# A nanobody against a BrnT family toxin

The target was a BrnT family toxin from an Acidobacteriota bacterium, possibly one domain of the protein, and the binder was a nanobody (VHH).

Target sequence: MFRWDESKREKVIAEHGVDFAGIEDVFDDPFGVYYDDFNHSGEEMRYAVIGKTARYGLVILIFSAQGEEIRFITARRAEKWMVKKYERQRKRY

Starting design: QVQLVETGGGLVQAGGSLRLSCAASGNLLLILYMGWFRQAPGKQRELVAAISITGKANYADSVKGRFTISRDNTKGSVYLQMNSLKPEDTAVYYCAARPIFRSSSPELYWGRGTQVTVSS

This is the structural model for those sequences.
Amino acid sequence: MFRWDESKREKVIAEHGVDFAGIEDVFDDPFGVYYDDFNHSGEEMRYAVIGKTARYGLVILIFSAQGEEIRFITARRAEKWMVKKYERQRKRY
Amino acid sequence: QVQLVETGGGLVQAGGSLRLSCAASGNLLLILYMGWFRQAPGKQRELVAAISITGKANYADSVKGRFTISRDNTKGSVYLQMNSLKPEDTAVYYCAARPIFRSSSPELYWGRGTQVTVSS
């Protein structure tokens, strides 16, 4: 279901302080905010989700999906503007 | 291009039960979550229950312990078992889904809704 490159996982921990293994619950957030990420080669559709995690609070995760597999590409804690976007969507419900 | 069809609404006495069903159809690649929202007259649409692709359920506080959400990924269906119904549960109940798609819009797909009316 969820997959990632282990060397990329280590790099994201080092650069962003976020462990891919600690954010799978971002997909459990019914108020997650999703986007297409058009800055890719076009061979693989990439998506972004801004959502809550137990370990890190609000994060942004860039991922791809193929079949039933979700591949994590990069992640970091949400920036101020992302938090505002999430809160605006949340208030609608 | 996903279509959501709700069934199972109706009129029931307080304390009774209903089971809502929602079937998703169309070109279903992957649905990240499915759930139920409700809207009473003059109120905002609110989350009732949602279930993720991993089977993790999330409930509004007002329905915890009374409602149970479940998902059948092979059928693309979601179900809401509603027990111990109260008059304040009266609303139109909407099925919702978050599919993976190519649009830049972060919008949920919605069903047409099914009326649930709980009489005292």

Residues are numbered sequentially along each chain, with no antibody numbering scheme. All structures and effects were computed, and none was measured by experiment.

In the starting model, binder Leu32 in CDR1 lay against target Phe27 and Tyr34, and binder Tyr33 against target Pro30. In CDR2, Ser52 and Thr54 hydrogen-bonded to target Asp28. CDR3 reached the target's strands at Tyr34, Tyr47 and Ala65. From the framework, Leu47 met target Pro30 and Phe31, while Phe37 and Trp110 met target Tyr93. Each step changed the binder and was compared with the best design up to that point, called the reference.

## CDR3 and CDR1 at the target's Pro30 and Tyr34

Step 1. Under R98W+S104T, the predicted interface became far weaker. In CDR3, Arg98 had hydrogen-bonded to the backbone of target Gly32 and rested against target Tyr34, while Ser104 had only grazed target Asp36. The variant could not be placed reliably on the target. A rigid indole may not have fitted where the flexible arginine did, but the two changes were not separated.

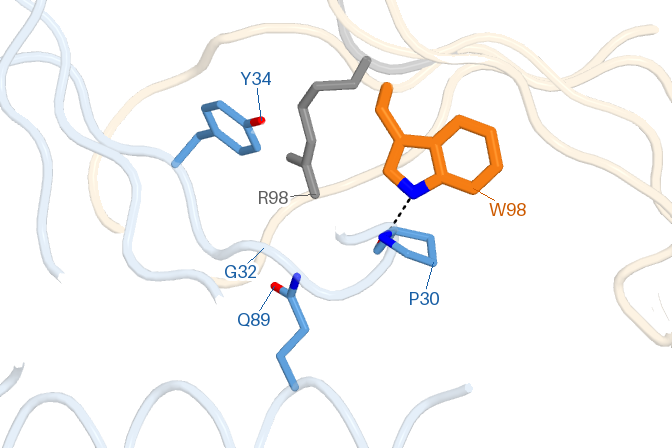
R98W near target Pro30, Gly32, Tyr34 and Gln89, with the old side chain gray, the new one orange and target residues blue. In every panel, a dashed line is a polar contact in that particular model; the text counts only contacts that most of the models share.

Step 2. With Y33W+P106V, the design likely ranked above the reference as a binder. Binder Trp33 kept the contact with target Pro30 but gave up the tyrosine's hydrogen bond to that residue's backbone. In CDR3, Val106 touched target Tyr47 as well as the Tyr34 that proline had reached. Binder Leu29 also gained target Ala65, and binder Ile100 gained target Phe63. Broader nonpolar contact plausibly outweighed the lost bond, though neither change could be credited alone. Both were carried forward.

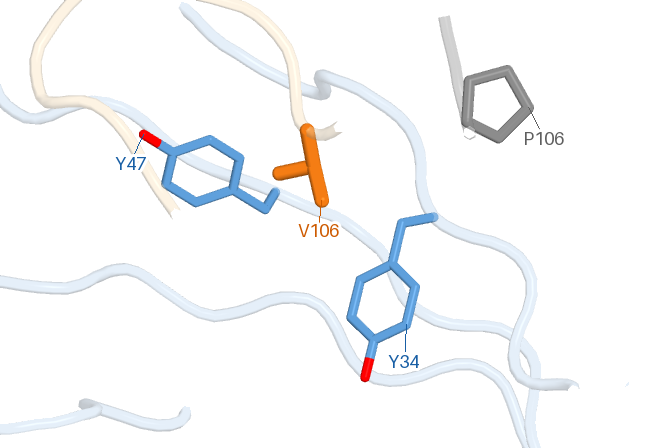
P106V beside target Tyr34 and Tyr47, with the old binder laid onto the new pose.

Step 3. Once P99A was made, the binder was predicted to grip the target far more tightly than the reference did. Neither residue at this CDR3 position made lasting contact with the target. Elsewhere, binder Ile53 gained target Phe27 and binder Leu108 gained target Tyr93. Binder Leu29 left target Ala65, and framework Gln44 lost hydrogen bonds to the backbone of target Lys91 and Arg92. These exchanges did not explain so large a gain; removing the proline ring may have let the loop settle better. P99A was kept.

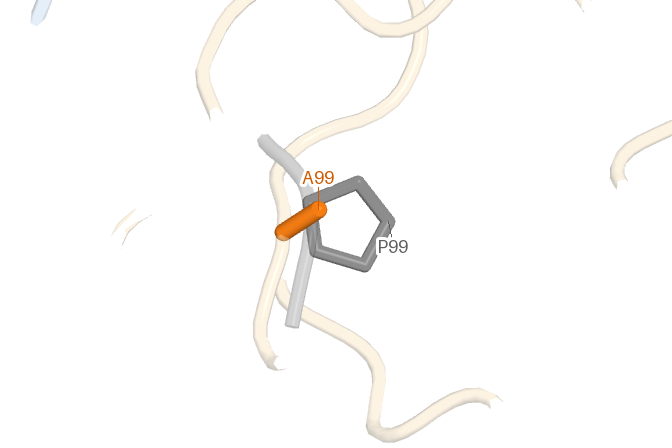
P99A, with no target residue close enough to be drawn.

Step 4. For R98M+S104G, the computed binding outlook was neutral, and the reference stood. Binder Met98 stayed against target Tyr34 but lacked the arginine's hydrogen bonds to target Tyr93 and the Gly32 backbone. Binder Gly104 preserved the main-chain bond to target Tyr47, which needs no side chain, and binder Val106 picked up target Tyr35. The arginine's polar bonds thus appeared replaceable.

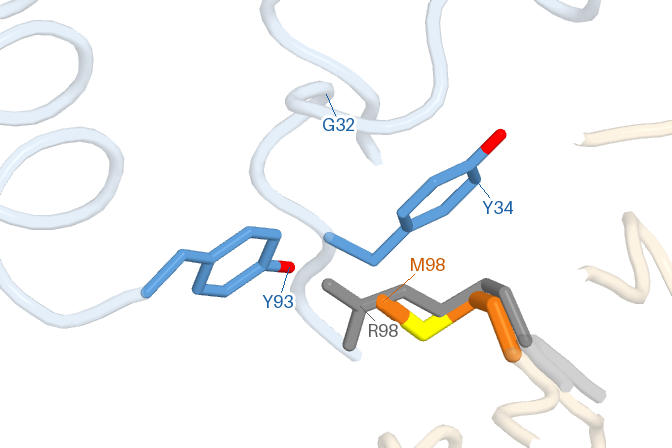
R98M near target Gly32, Tyr34 and Tyr93.

Step 5. Were W33N+S105K adopted, the target was expected to be held more weakly, so the pair was dropped. Binder Asn33 hydrogen-bonded to the backbone of target Phe27 but no longer covered target Pro30. In CDR3, Lys105 settled against target Asp36, which serine had only brushed. Aromatic rings pair well with proline, and losing that pairing was a plausible cost, although the lysine could have contributed.

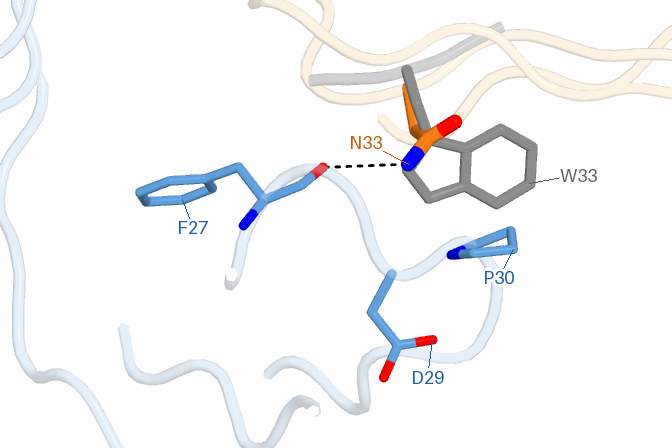
W33N near target Phe27, Asp29 and Pro30.

## The loops over the target's strands

Step 6. Under S104D, the modelled interface became neither stronger nor weaker. Binder Ser104 had a main-chain hydrogen bond to target Tyr47, whereas the aspartate only skimmed target Asp36, Met45 and Tyr47. Neither the lost bond nor the added charge seemed to matter much, and the serine stayed.

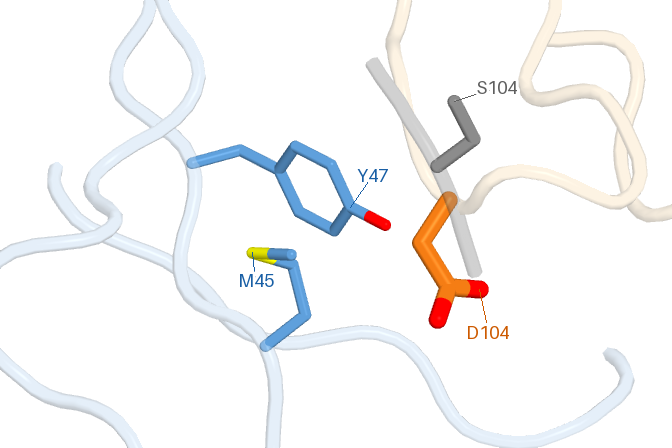
S104D near target Met45 and Tyr47.

Step 7. With I100R+S105T, the design likely ranked alongside the reference as a binder. Binder Arg100 replaced isoleucine's nonpolar contact with target Tyr47 by a hydrogen bond, and binder Thr105 made firmer contact with target Asp36 than serine had. Binder Ser104 gained target Met45, while binder Leu30 lost target Ile70. The gains and losses may have cancelled, and the pair was not kept.

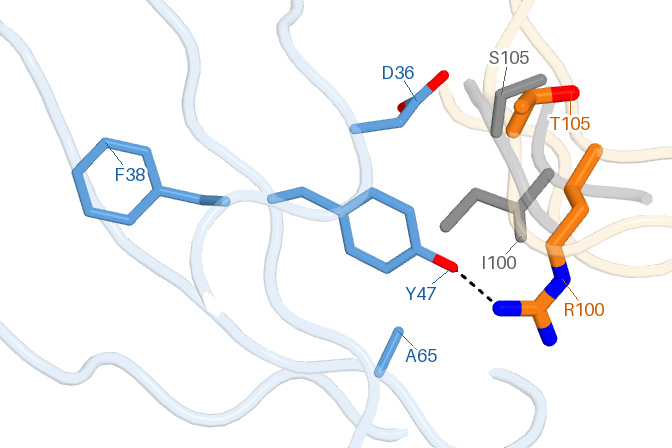
I100R+S105T near target Asp36, Phe38, Tyr47 and Ala65.

Step 8. Once L32M+L108P was made, the predicted grip was far looser than that of the reference. Met32 in CDR1 still met target Phe27 and Tyr34, and Pro108 in CDR3 still met target Tyr93, as the leucines had. However, binder Ala50 lost target Pro30 and binder Val106 lost target Tyr47. Proline may have distorted CDR3, or methionine may have fitted the aromatic pair less snugly. The contacts could not distinguish these explanations, and both leucines stayed.

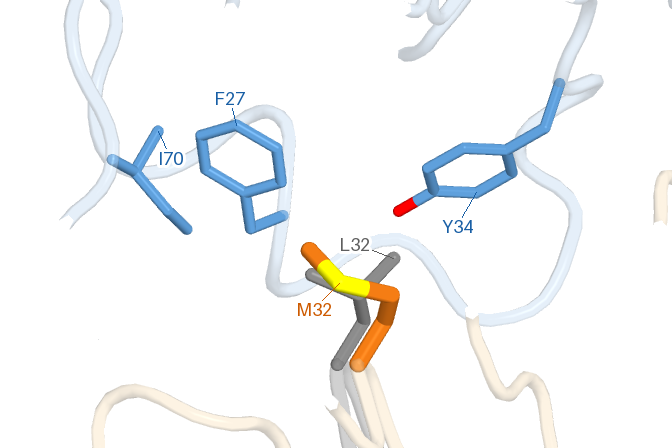
L32M near target Phe27, Tyr34 and Ile70.

## CDR2 around the target's Asp28

Step 9. For N58Y+S105T, the computed binding outlook was positive. Binder Asn58 had hydrogen-bonded to the backbone of target Asp28; the tyrosine instead lay across target Pro30 and Phe31. Binder Thr105 again leaned on target Asp36. Binder Gln44 regained its bonds to the backbone of target Lys91 and Arg92, while binder Ile53 and Leu108 lost target Phe27 and Tyr93, respectively. An aromatic ring suits this nonpolar patch, but N58Y was never tried alone, so the gain belonged to the pair. Both changes entered the reference.

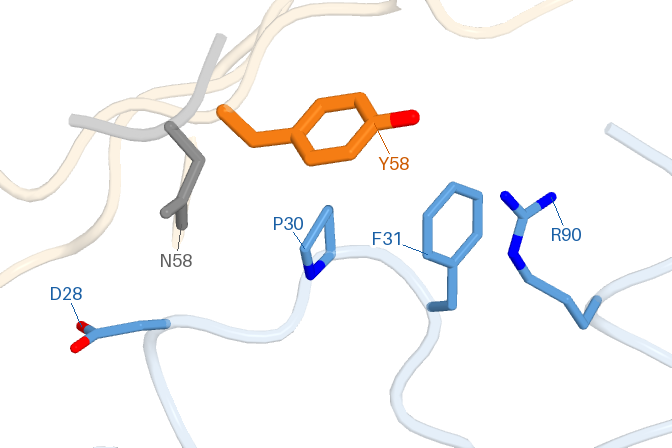
N58Y near target Asp28, Pro30, Phe31 and Arg90.

Step 10. Were K56Y adopted, the target was expected to be held about equally tightly. Binder Tyr56 rested against target Asp28 just as the lysine had, suggesting that a positive charge there added little. The reference was unchanged.

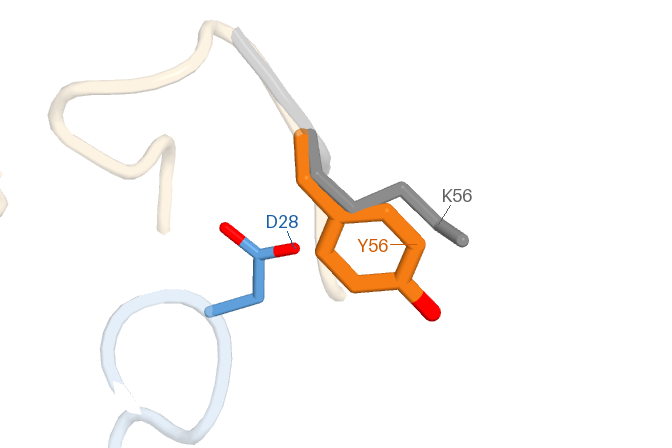
K56Y beside target Asp28.

Step 11. Under K56Y+R98M, the predicted interface stayed about as strong, and the pair was set aside. Binder Tyr56 kept target Asp28, and binder Met98 kept target Tyr34, by then the arginine's only steady partner. Binder Val106 gained target Tyr35, while binder Trp33 and Ala50 slipped off target Pro30. Neither positive charge seemed essential, and the model tolerated some rearrangement around that proline.

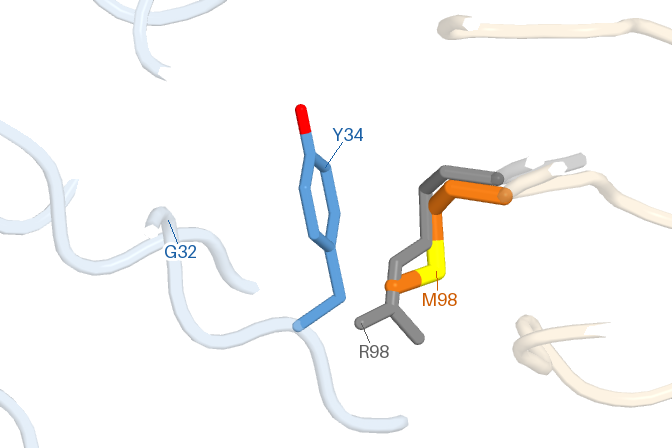
R98M near target Gly32 and Tyr34.

Step 12. With S52R, the design likely ranked far below the reference as a binder. Binder Ser52 had sat against target Asp28 and hydrogen-bonded to it; with arginine, no dependable binding arrangement emerged. Arginine can pair with aspartate, but it probably had no room here.

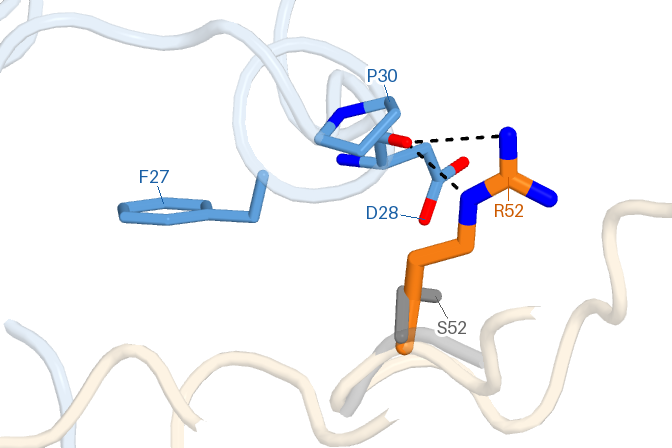
S52R near target Phe27, Asp28 and Pro30.

Step 13. Once S52T was made, the modelled grip was far looser than that of the reference. Binder Thr52 kept the contact and hydrogen bond with target Asp28 and also touched target Phe27, while binder Ala50 lost target Pro30. These contacts hardly accounted for the size of the drop. Even one extra methyl group may have crowded the site.

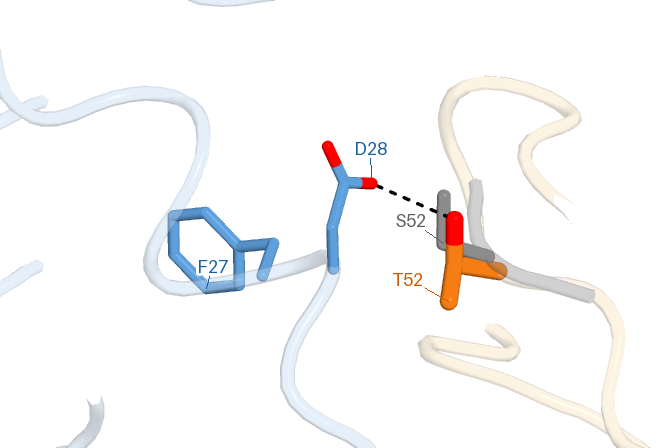
S52T beside target Phe27 and Asp28.

Step 14. For S52N+Y58M, the computed binding outlook was strongly negative. The pair removed the binder serine bonded to target Asp28 and the binder ring covering target Pro30 and Phe31, and the model found no trustworthy placement. The causes could not be separated, but the result fitted a size limit at position 52. None of the replacements there was kept.

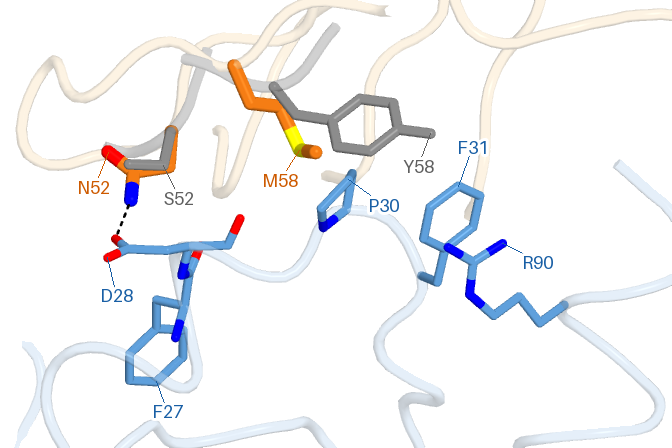
S52N+Y58M near target Phe27, Asp28, Pro30, Phe31 and Arg90.

## CDR1 and CDR3 near the target's Ile70 and Met45

Step 15. Were L30H adopted, the target was expected to be held more weakly. Binder Leu30 had lain against target Ile70. The histidine instead touched target Ala65 and Glu68 and hydrogen-bonded to the backbone of target Gly67. These more polar contacts apparently did not make up for the aliphatic pairing, and the leucine stayed.

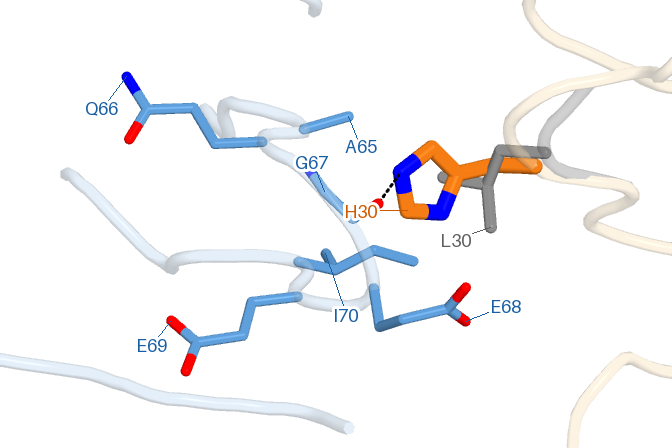
L30H near target Ala65, Gly67, Glu68 and Ile70.

Step 16. Under L29A+S104D, the predicted interface was essentially unchanged in strength. Binder position 29 had no lasting target contact as either leucine or alanine. Binder Asp104 met target Met45 and made a main-chain hydrogen bond to target Tyr47, both of which serine had only grazed. Framework Leu47 added a backbone-to-backbone bond with target Tyr93. The extra contacts brought no clear benefit, and the pair was not kept.

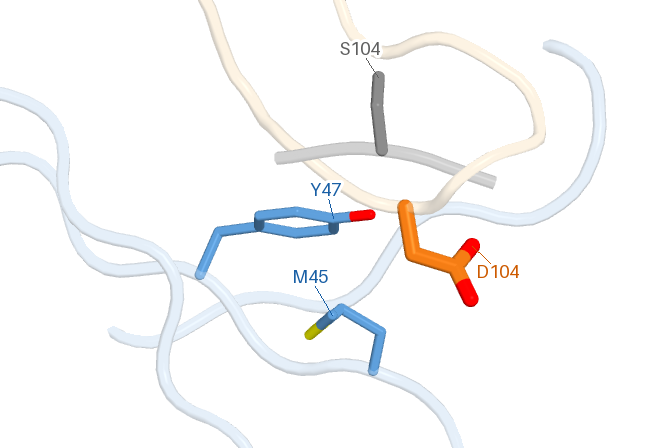
S104D beside target Met45 and Tyr47.

## What the target favors

The best design was the one from step 9, carrying Y33W+N58Y+P99A+S105T+P106V. It was predicted to bind far better than the start, and its interface was modelled with confidence.

Final design: QVQLVETGGGLVQAGGSLRLSCAASGNLLLILWMGWFRQAPGKQRELVAAISITGKAYYADSVKGRFTISRDNTKGSVYLQMNSLKPEDTAVYYCAARAIFRSSTVELYWGRGTQVTVSS

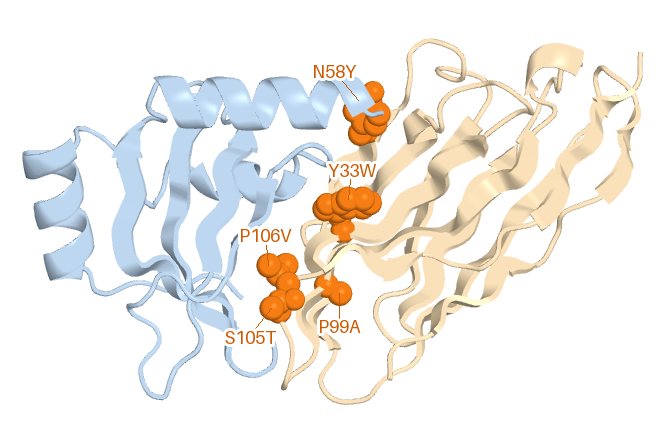
The final complex, with the target pale blue, the binder pale orange and the side chains that differ from the start as orange spheres.

The predictions favored nonpolar cover for the target's Pro30 and Phe31, provided by aromatic residues at binder positions 33 and 58 alongside Leu47 and Ala50. At target Asp28 they favored a small hydrogen-bonding partner, binder Ser52, with Thr54 also bonded to it. Aliphatic side chains suited the neighboring surface: binder Leu30 on target Ile70, Leu32 on target Phe27 and Tyr34, and Val106 on target Tyr34 and Tyr47. The framework held the target's C-terminal end through Phe37, Gln44 and Trp110. Within CDR3, alanine was strongly preferred to proline at position 99, despite making no steady contact.

Binder positions 29, 56, 100 and 104 tolerated some variation, as did position 98 with methionine, and added hydrogen bonds did not reliably help. The predictions argued against enlarging Ser52 or putting histidine at position 30. Less certainly, because the changes came in pairs, they also disfavored R98W+S104T, W33N+S105K and L32M+L108P.